The binder covers a largely helical surface of BLI1, a subunit of biogenesis of lysosome-related organelles complex 1 from Candida glabrata. This surface is formed by two stretches of the chain, one at its beginning and one near its end, and mixes aliphatic and aromatic side chains with charged ones.

Target sequence: MIKQDVQKCVDALQDFVDKEIGESVNLFSCKSRANNELLLNIDEKFQLKDKDELHQLGEQKIENQNKLQEIRNKVEYYEKLLTELEEAQKELEVRYKLVSKSK

Starting sequence of the 77-residue minibinder: SSEEEEERELIAEKIIELIQPFIEIAVNGRASKKTASQVEKIISDLDKIAEKTGNKNLKEALEKVKEGFENIKKKNQ

Folding the sequences together gives this model.
């Protein structure tokens, strides 16, 4: 499955980030875990991992708040795009079925 | 140390850029020509950084990413 191959790629990137970032590892792990959960739930309704909790992680202990906020904004933007792409894919599947019936 | 931190930040930015096209591939069930070119370009950029810095962990991660991406390209038909 292509989804499994994508998961392998994302996991490799996450492993690198975990090794290299040091104290930022927990923040990247939260972001990467949210992305992994998104990949696992692509066939279901999209759900953000921590709709309220990512905000708190950025403010509490981490002196990299600006970096975390930038990453969070990019993740939220991509999560919105994934939702729009999933909706477009479902719409195309419905149109394909309608065209196939008309034949 | 400061240069090392800047290199690490650049690598992180490229990794974040790479996540988006992989998510698109998973959603679409295939890699479009545009998306595959995007992935290849970002991997190439990261390869250059890994060679320049001698970063073994990045090289190892990129080997795994390339393997997964080659499998994606084979299954793309």

All structures and changes in binding described here come from computation, not from laboratory measurement. The starting design has no reliably predicted placement on the target. Each candidate is made from the best design so far and compared with it.

With A12G, in the binder's first helix, the modelled interface improves, and the swap is kept. The binder now takes up a defined position, with Gly12 just grazing target Tyr77 and Leu81. Removing the methyl group may let the helix approach more closely, although such light contact cannot establish this.

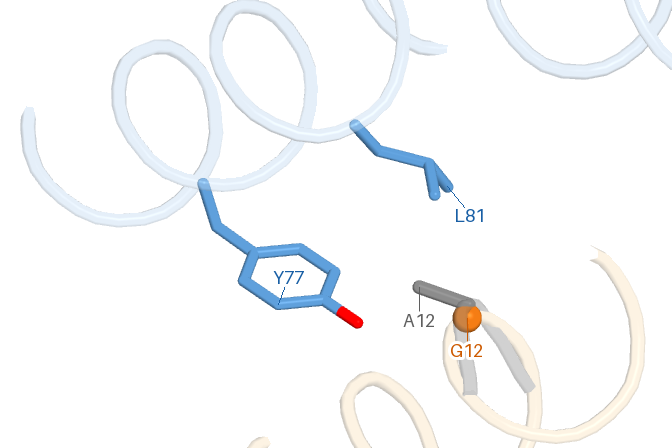
A12G beside target Tyr77 and Leu81, with the close-ups showing the old side chain in gray, the new in orange and target residues in blue. Only one of the repeated predictions is pictured each time, with dashes for its possible hydrogen bonds; the description keeps to bonds found in a majority of the models.

F22W is predicted to impair binding severely. Phe22, also in the first helix, rests against target Val6, Cys9 and Val10, whereas the tryptophan candidate has no dependable placement. The larger ring system is probably too bulky for this hydrophobic patch.

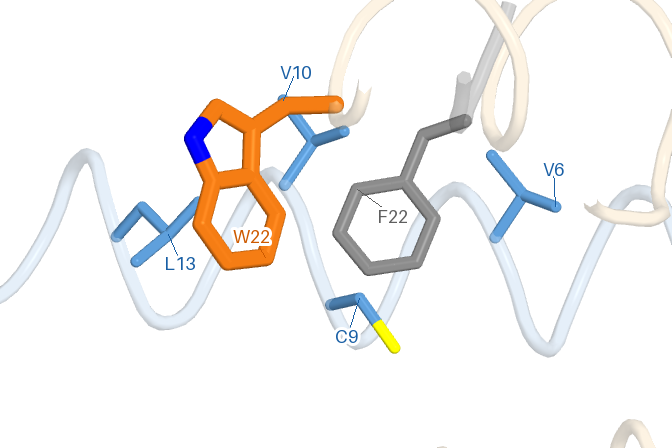
F22W with target Val6, Cys9, Val10 and Leu13.

The predicted effect of R8K is negative. Arg8, in the first helix, lies against target Lys74, Tyr77 and Tyr78; with lysine, the binding mode becomes uncertain. Since the charge is preserved, what is missed may be arginine's flat guanidinium group, which suits aromatic neighbours.

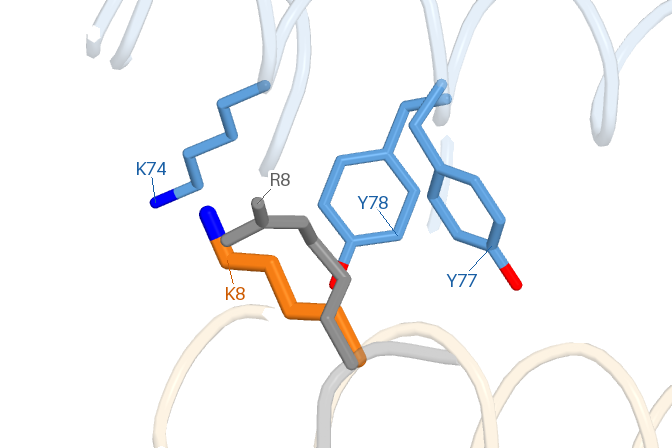
R8K with target Lys74, Tyr77 and Tyr78.

R8Y makes the modelled interaction stronger and is carried forward. Binder Tyr8 packs against the same three target residues and adds a hydrogen bond to the backbone of Lys74. A flat side chain seems to matter more here than a positive charge.

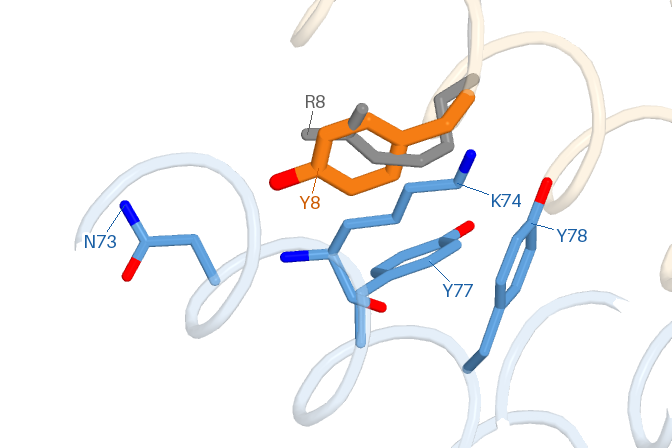
R8Y with target Asn73, Lys74, Tyr77 and Tyr78.

Under I25L+I72K, the modelled interface deteriorates sharply. Ile25 in the first helix and Ile72 in the third both contact target Val6, with Ile72 also reaching Asp5, and the new candidate cannot be placed with confidence. A charge beside the valine is plausibly costly, but the two swaps cannot be separated.

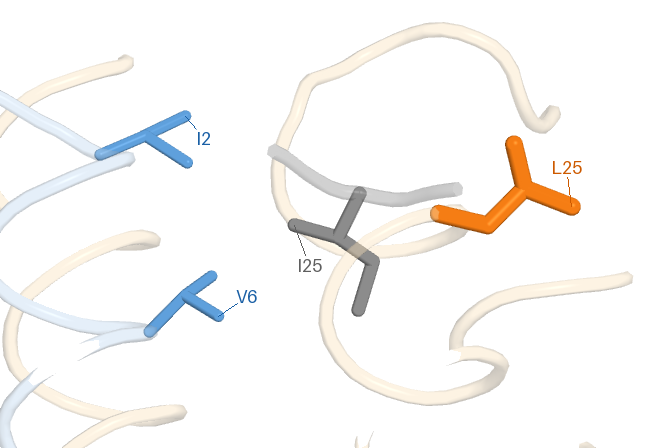
I25L with target Ile2 and Val6.

E4K is predicted to be very harmful. Glu4, early in the first helix, sits near the like charge of target Glu70, so reversing it looks attractive. Yet Lys4 only brushes distant Glu93, suggesting a displaced binder. Binder Ser1 loses its backbone hydrogen bond to Glu70, and Tyr8 loses its bond to Lys74 and its packing against Tyr77. Local charge does not explain this result.

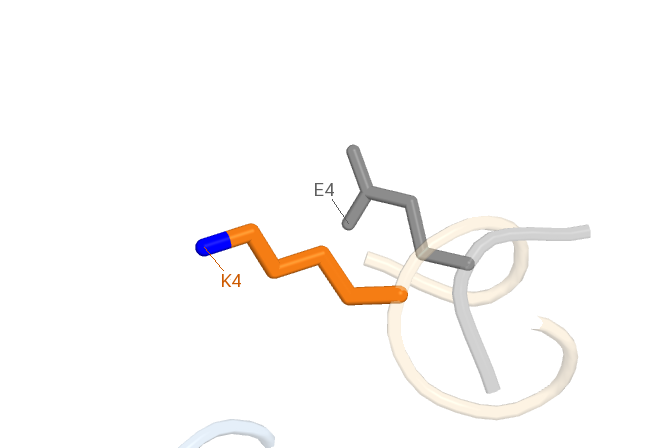
E4K, with no target residue close enough to be drawn.

For F22Y, the modelled interaction gets much weaker. The packing of Phe22 against target Val6 and Cys9 gives way to an unresolved binding mode. Like tryptophan, tyrosine adds both size and polarity, which this patch appears to tolerate poorly.

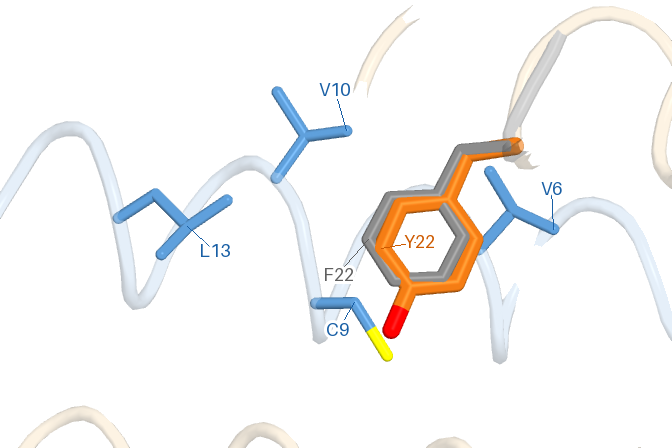
F22Y with target Val6, Cys9, Val10 and Leu13.

K75N has a strongly negative predicted effect. Lys75, in the third helix, leans on target Ile2 and forms a salt bridge with Asp5. The asparagine candidate has no trustworthy placement, perhaps because a short, neutral side chain offers neither the reach nor the charge.

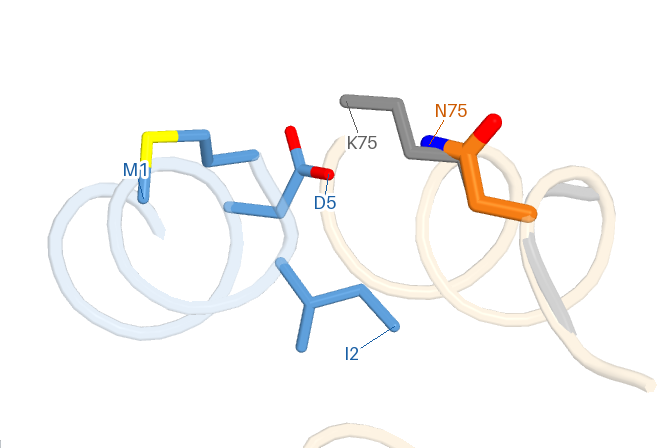
K75N with target Met1, Ile2 and Asp5.

E9Q is predicted to impair binding greatly. Glu9, in the first helix, packs against target Tyr77 and hydrogen-bonds to it through the binder's backbone. Glutamine could in principle do both, so these contacts do not explain why the placement becomes uncertain.

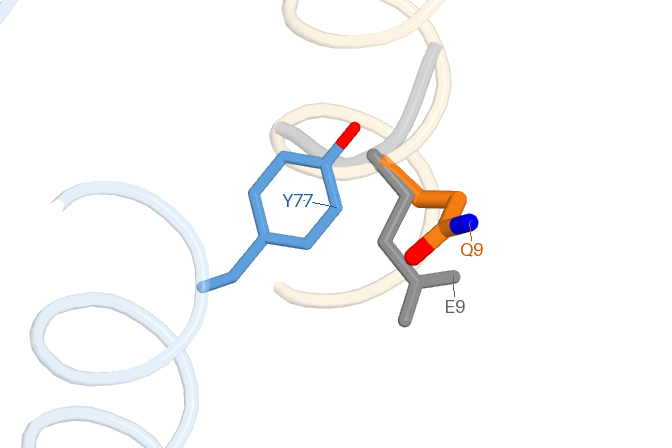
E9Q with target Tyr77.

The modelled interface deteriorates markedly with E13V+L58Q, and no reliable arrangement remains. Beforehand, the backbone of Glu13 in the first helix hydrogen-bonds to target Tyr77, while Leu58 in the third helix meets Phe16. Valine is less favorable in helices and glutamine is a polar partner for an aromatic ring, so either could be responsible.

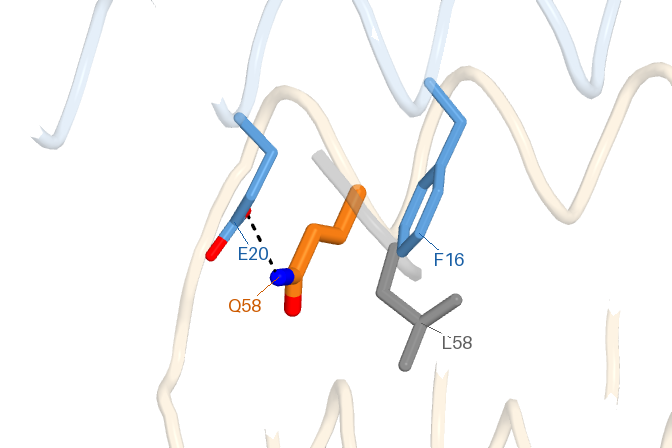
L58Q with target Phe16 and Glu20.

I16K+F22L is predicted to improve binding greatly, and both first-helix swaps are retained. Lys16 keeps the isoleucine's packing against target Leu81 and Glu84 while adding a salt bridge to Glu84. Leu22 contacts Cys9 but, unlike phenylalanine, not Val6. Elsewhere, binder Tyr8 gains a backbone hydrogen bond to Tyr78, Glu13 gains another bond to Tyr77, and Ile23 shifts from Glu91 to Ala88, which Ile19 leaves. Binder Glu4 no longer lies near Glu70. Charge pairing and reduced bulk may both help, but neither swap is tested alone.

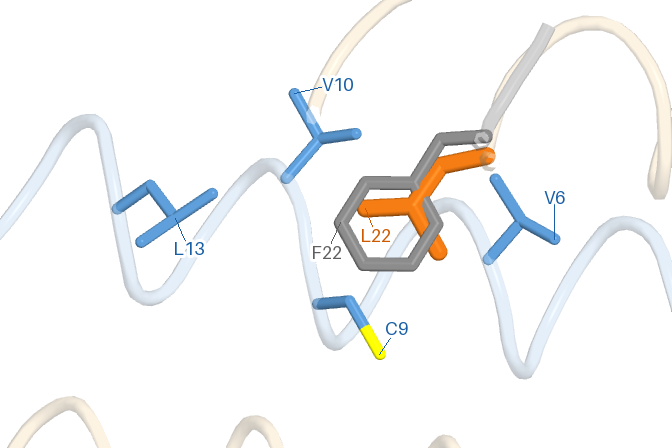
F22L with target Val6, Cys9, Val10 and Leu13.

With Q20L+G29I, the modelled interaction becomes far weaker and the binder's position is left in doubt. Gln20 in the first helix and Gly29 in a loop make only glancing contact with target Glu91 and Ile2, respectively. These contacts explain little; the loop may need glycine's flexibility, though the pairing leaves that unproven.

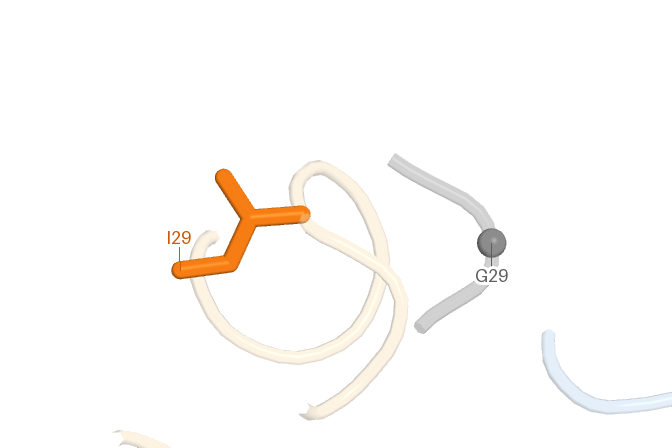
G29I, with no target residue near enough to be drawn.

N55S is predicted to be harmless but brings no clear gain, so it is not adopted. Both asparagine and serine at this loop position merely skim target Phe16 and Glu20, consistent with a peripheral role.

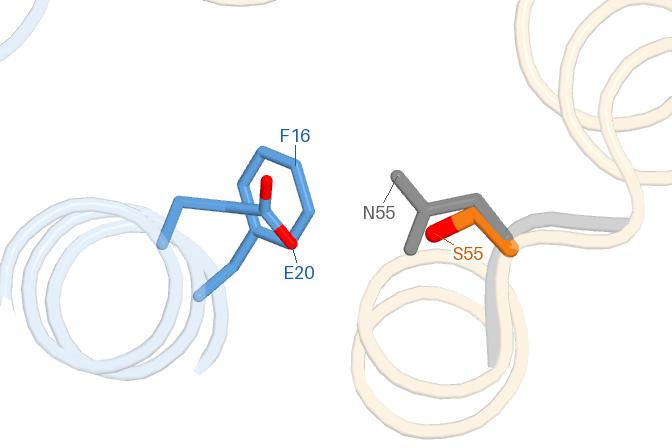
N55S with target Phe16 and Glu20.

The predicted effect of I19V is positive, and this candidate becomes the best design so far. Valine, like isoleucine, packs from the first helix against target Leu85. The unchanged contact does not account for the gain, though a slightly smaller side chain may fit more comfortably.

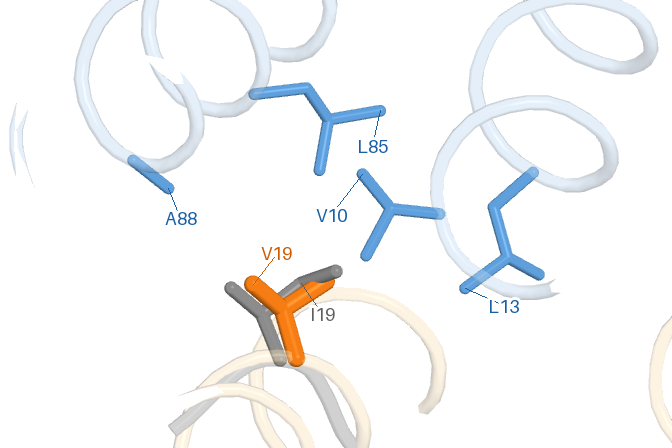
I19V with target Val10, Leu13, Leu85 and Ala88.

V65M, in the third helix, weakens the modelled interaction. Methionine keeps valine's contacts with target Cys9 and Leu13, and binder Ile15 and Ile23 gain packing against Leu81 and Glu91. However, binder Val19 loses Leu85, Ala26 loses Lys3, and the salt bridge from Glu24 to target Arg95 breaks. The longer side chain seems to nudge the binder out of position.

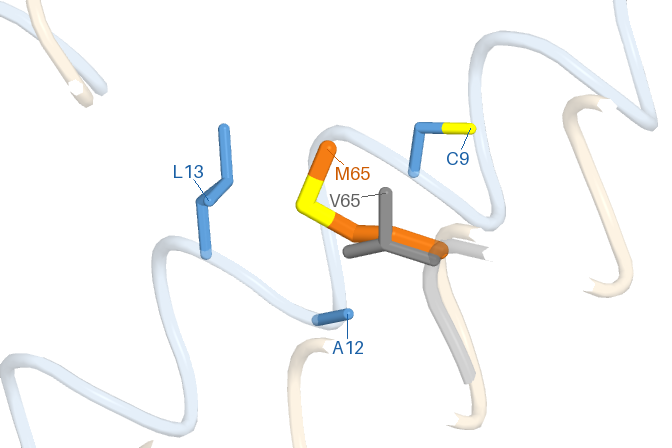
V65M with target Cys9, Ala12 and Leu13.

K16E is predicted to be highly harmful. Glutamate still contacts target Leu81, but the salt bridge with Glu84 becomes a meeting of like charges. Binder Ile15 gains Leu81, while Tyr8 and Glu13 lose hydrogen bonds to Tyr78 and Tyr77, and Val19 leaves Leu85. Repulsion is the likely cause, which supports a role for Lys16 without showing its share of the earlier gain.

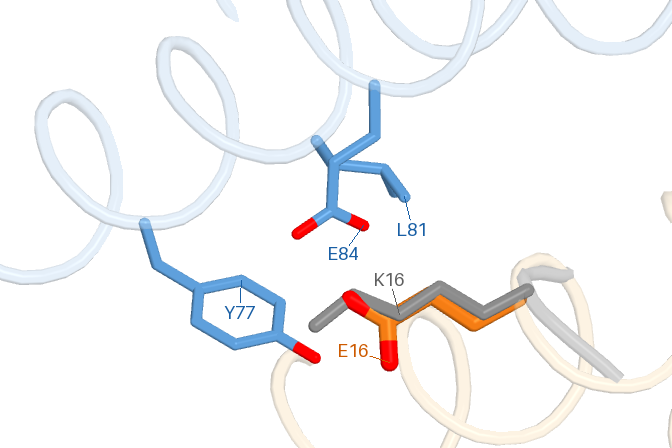
K16E with target Tyr77, Leu81 and Glu84.

The modelled interface deteriorates with N57K. Asn57, in the third helix, packs against target Phe16 and Lys19 and hydrogen-bonds to Glu20 and Glu23. Lysine keeps that packing and forms salt bridges with both glutamates, and binder Asn55 gains a hydrogen bond to Glu20. However, binder Glu60 loses its salt bridge to Lys19, so the new charge may disturb an existing network more than it adds.

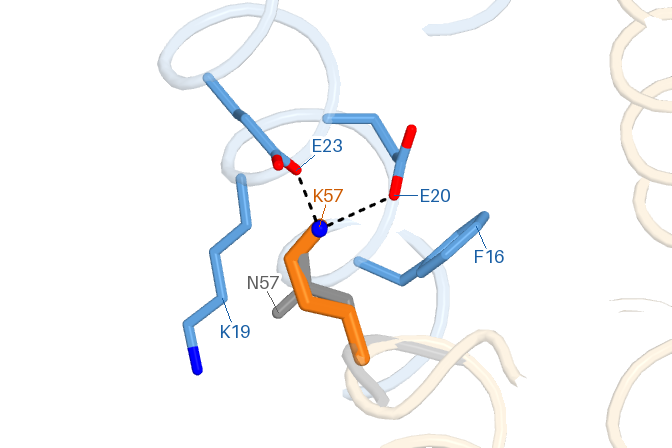
N57K with target Phe16, Lys19, Glu20 and Glu23.

Y8R+R30Y has a large negative predicted effect. Arg8 still packs against target Lys74, Tyr77 and Tyr78 but lacks the backbone hydrogen bond to Tyr78, while loop position 30 only grazes Ile2 with either residue. Binder Glu13 loses both bonds to Tyr77, and Ala61 loses contact with Phe16. The result agrees with the earlier preference for Tyr8, although R30Y may contribute.

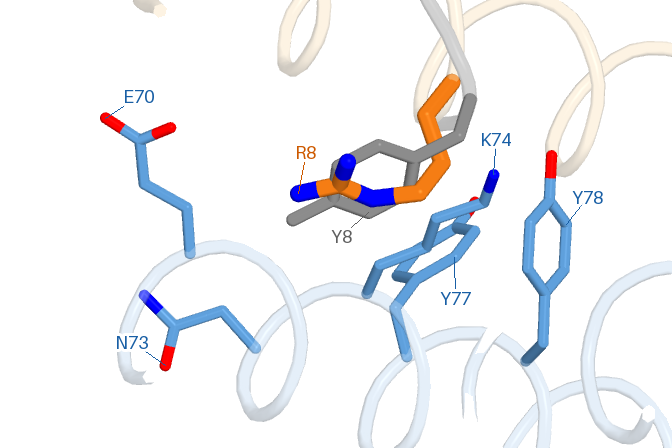
Y8R with target Glu70, Asn73, Lys74, Tyr77 and Tyr78.

The best design overall carries R8Y+A12G+I16K+I19V+F22L. It is predicted to bind far better than the starting design, with a confidently modelled interface.

Final sequence: SSEEEEEYELIGEKIKELVQPLIEIAVNGRASKKTASQVEKIISDLDKIAEKTGNKNLKEALEKVKEGFENIKKKNQ

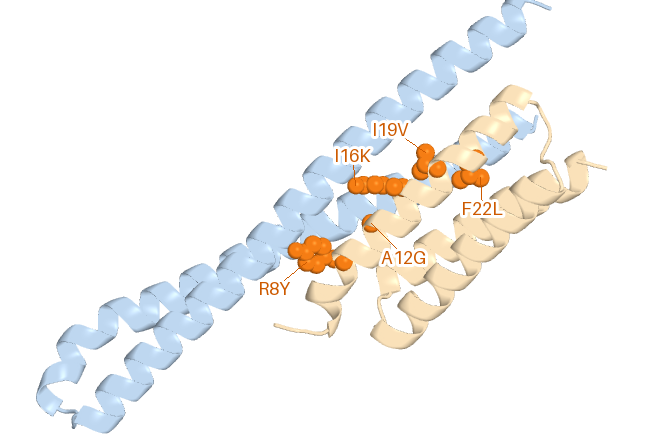
The final complex, with the target in pale blue, the binder in pale orange and the side chains that differ from the start as orange spheres.

Against this target, the predictions favor a binder whose first helix contacts both stretches of the surface while its third follows the amino-terminal one. Around target Tyr77 and Tyr78, they favor tyrosine at binder position 8, glycine at 12 and retention of Glu9, with Glu13 supplying hydrogen bonds. The hydrophobic surface of target Val6, Cys9, Leu13, Phe16 and Leu85 is best met by modest aliphatic side chains, such as binder Val19, Leu22 and Val65, supported by Ile15, Ile25, Leu58 and Ile72.

At the polar margins, the favored arrangement pairs binder Lys16 with target Glu84, Lys75 with Asp5, Glu24 with Arg95 and Glu60 with Lys19, while neutral Asn57 serves Glu20 and Glu23. The predictions disfavor tryptophan or tyrosine at binder position 22, methionine at 65, an acid at 16 and asparagine at 75. They also caution against adding lysine simply because a target acid is nearby, since at binder positions 4 and 57 it costs established contacts elsewhere.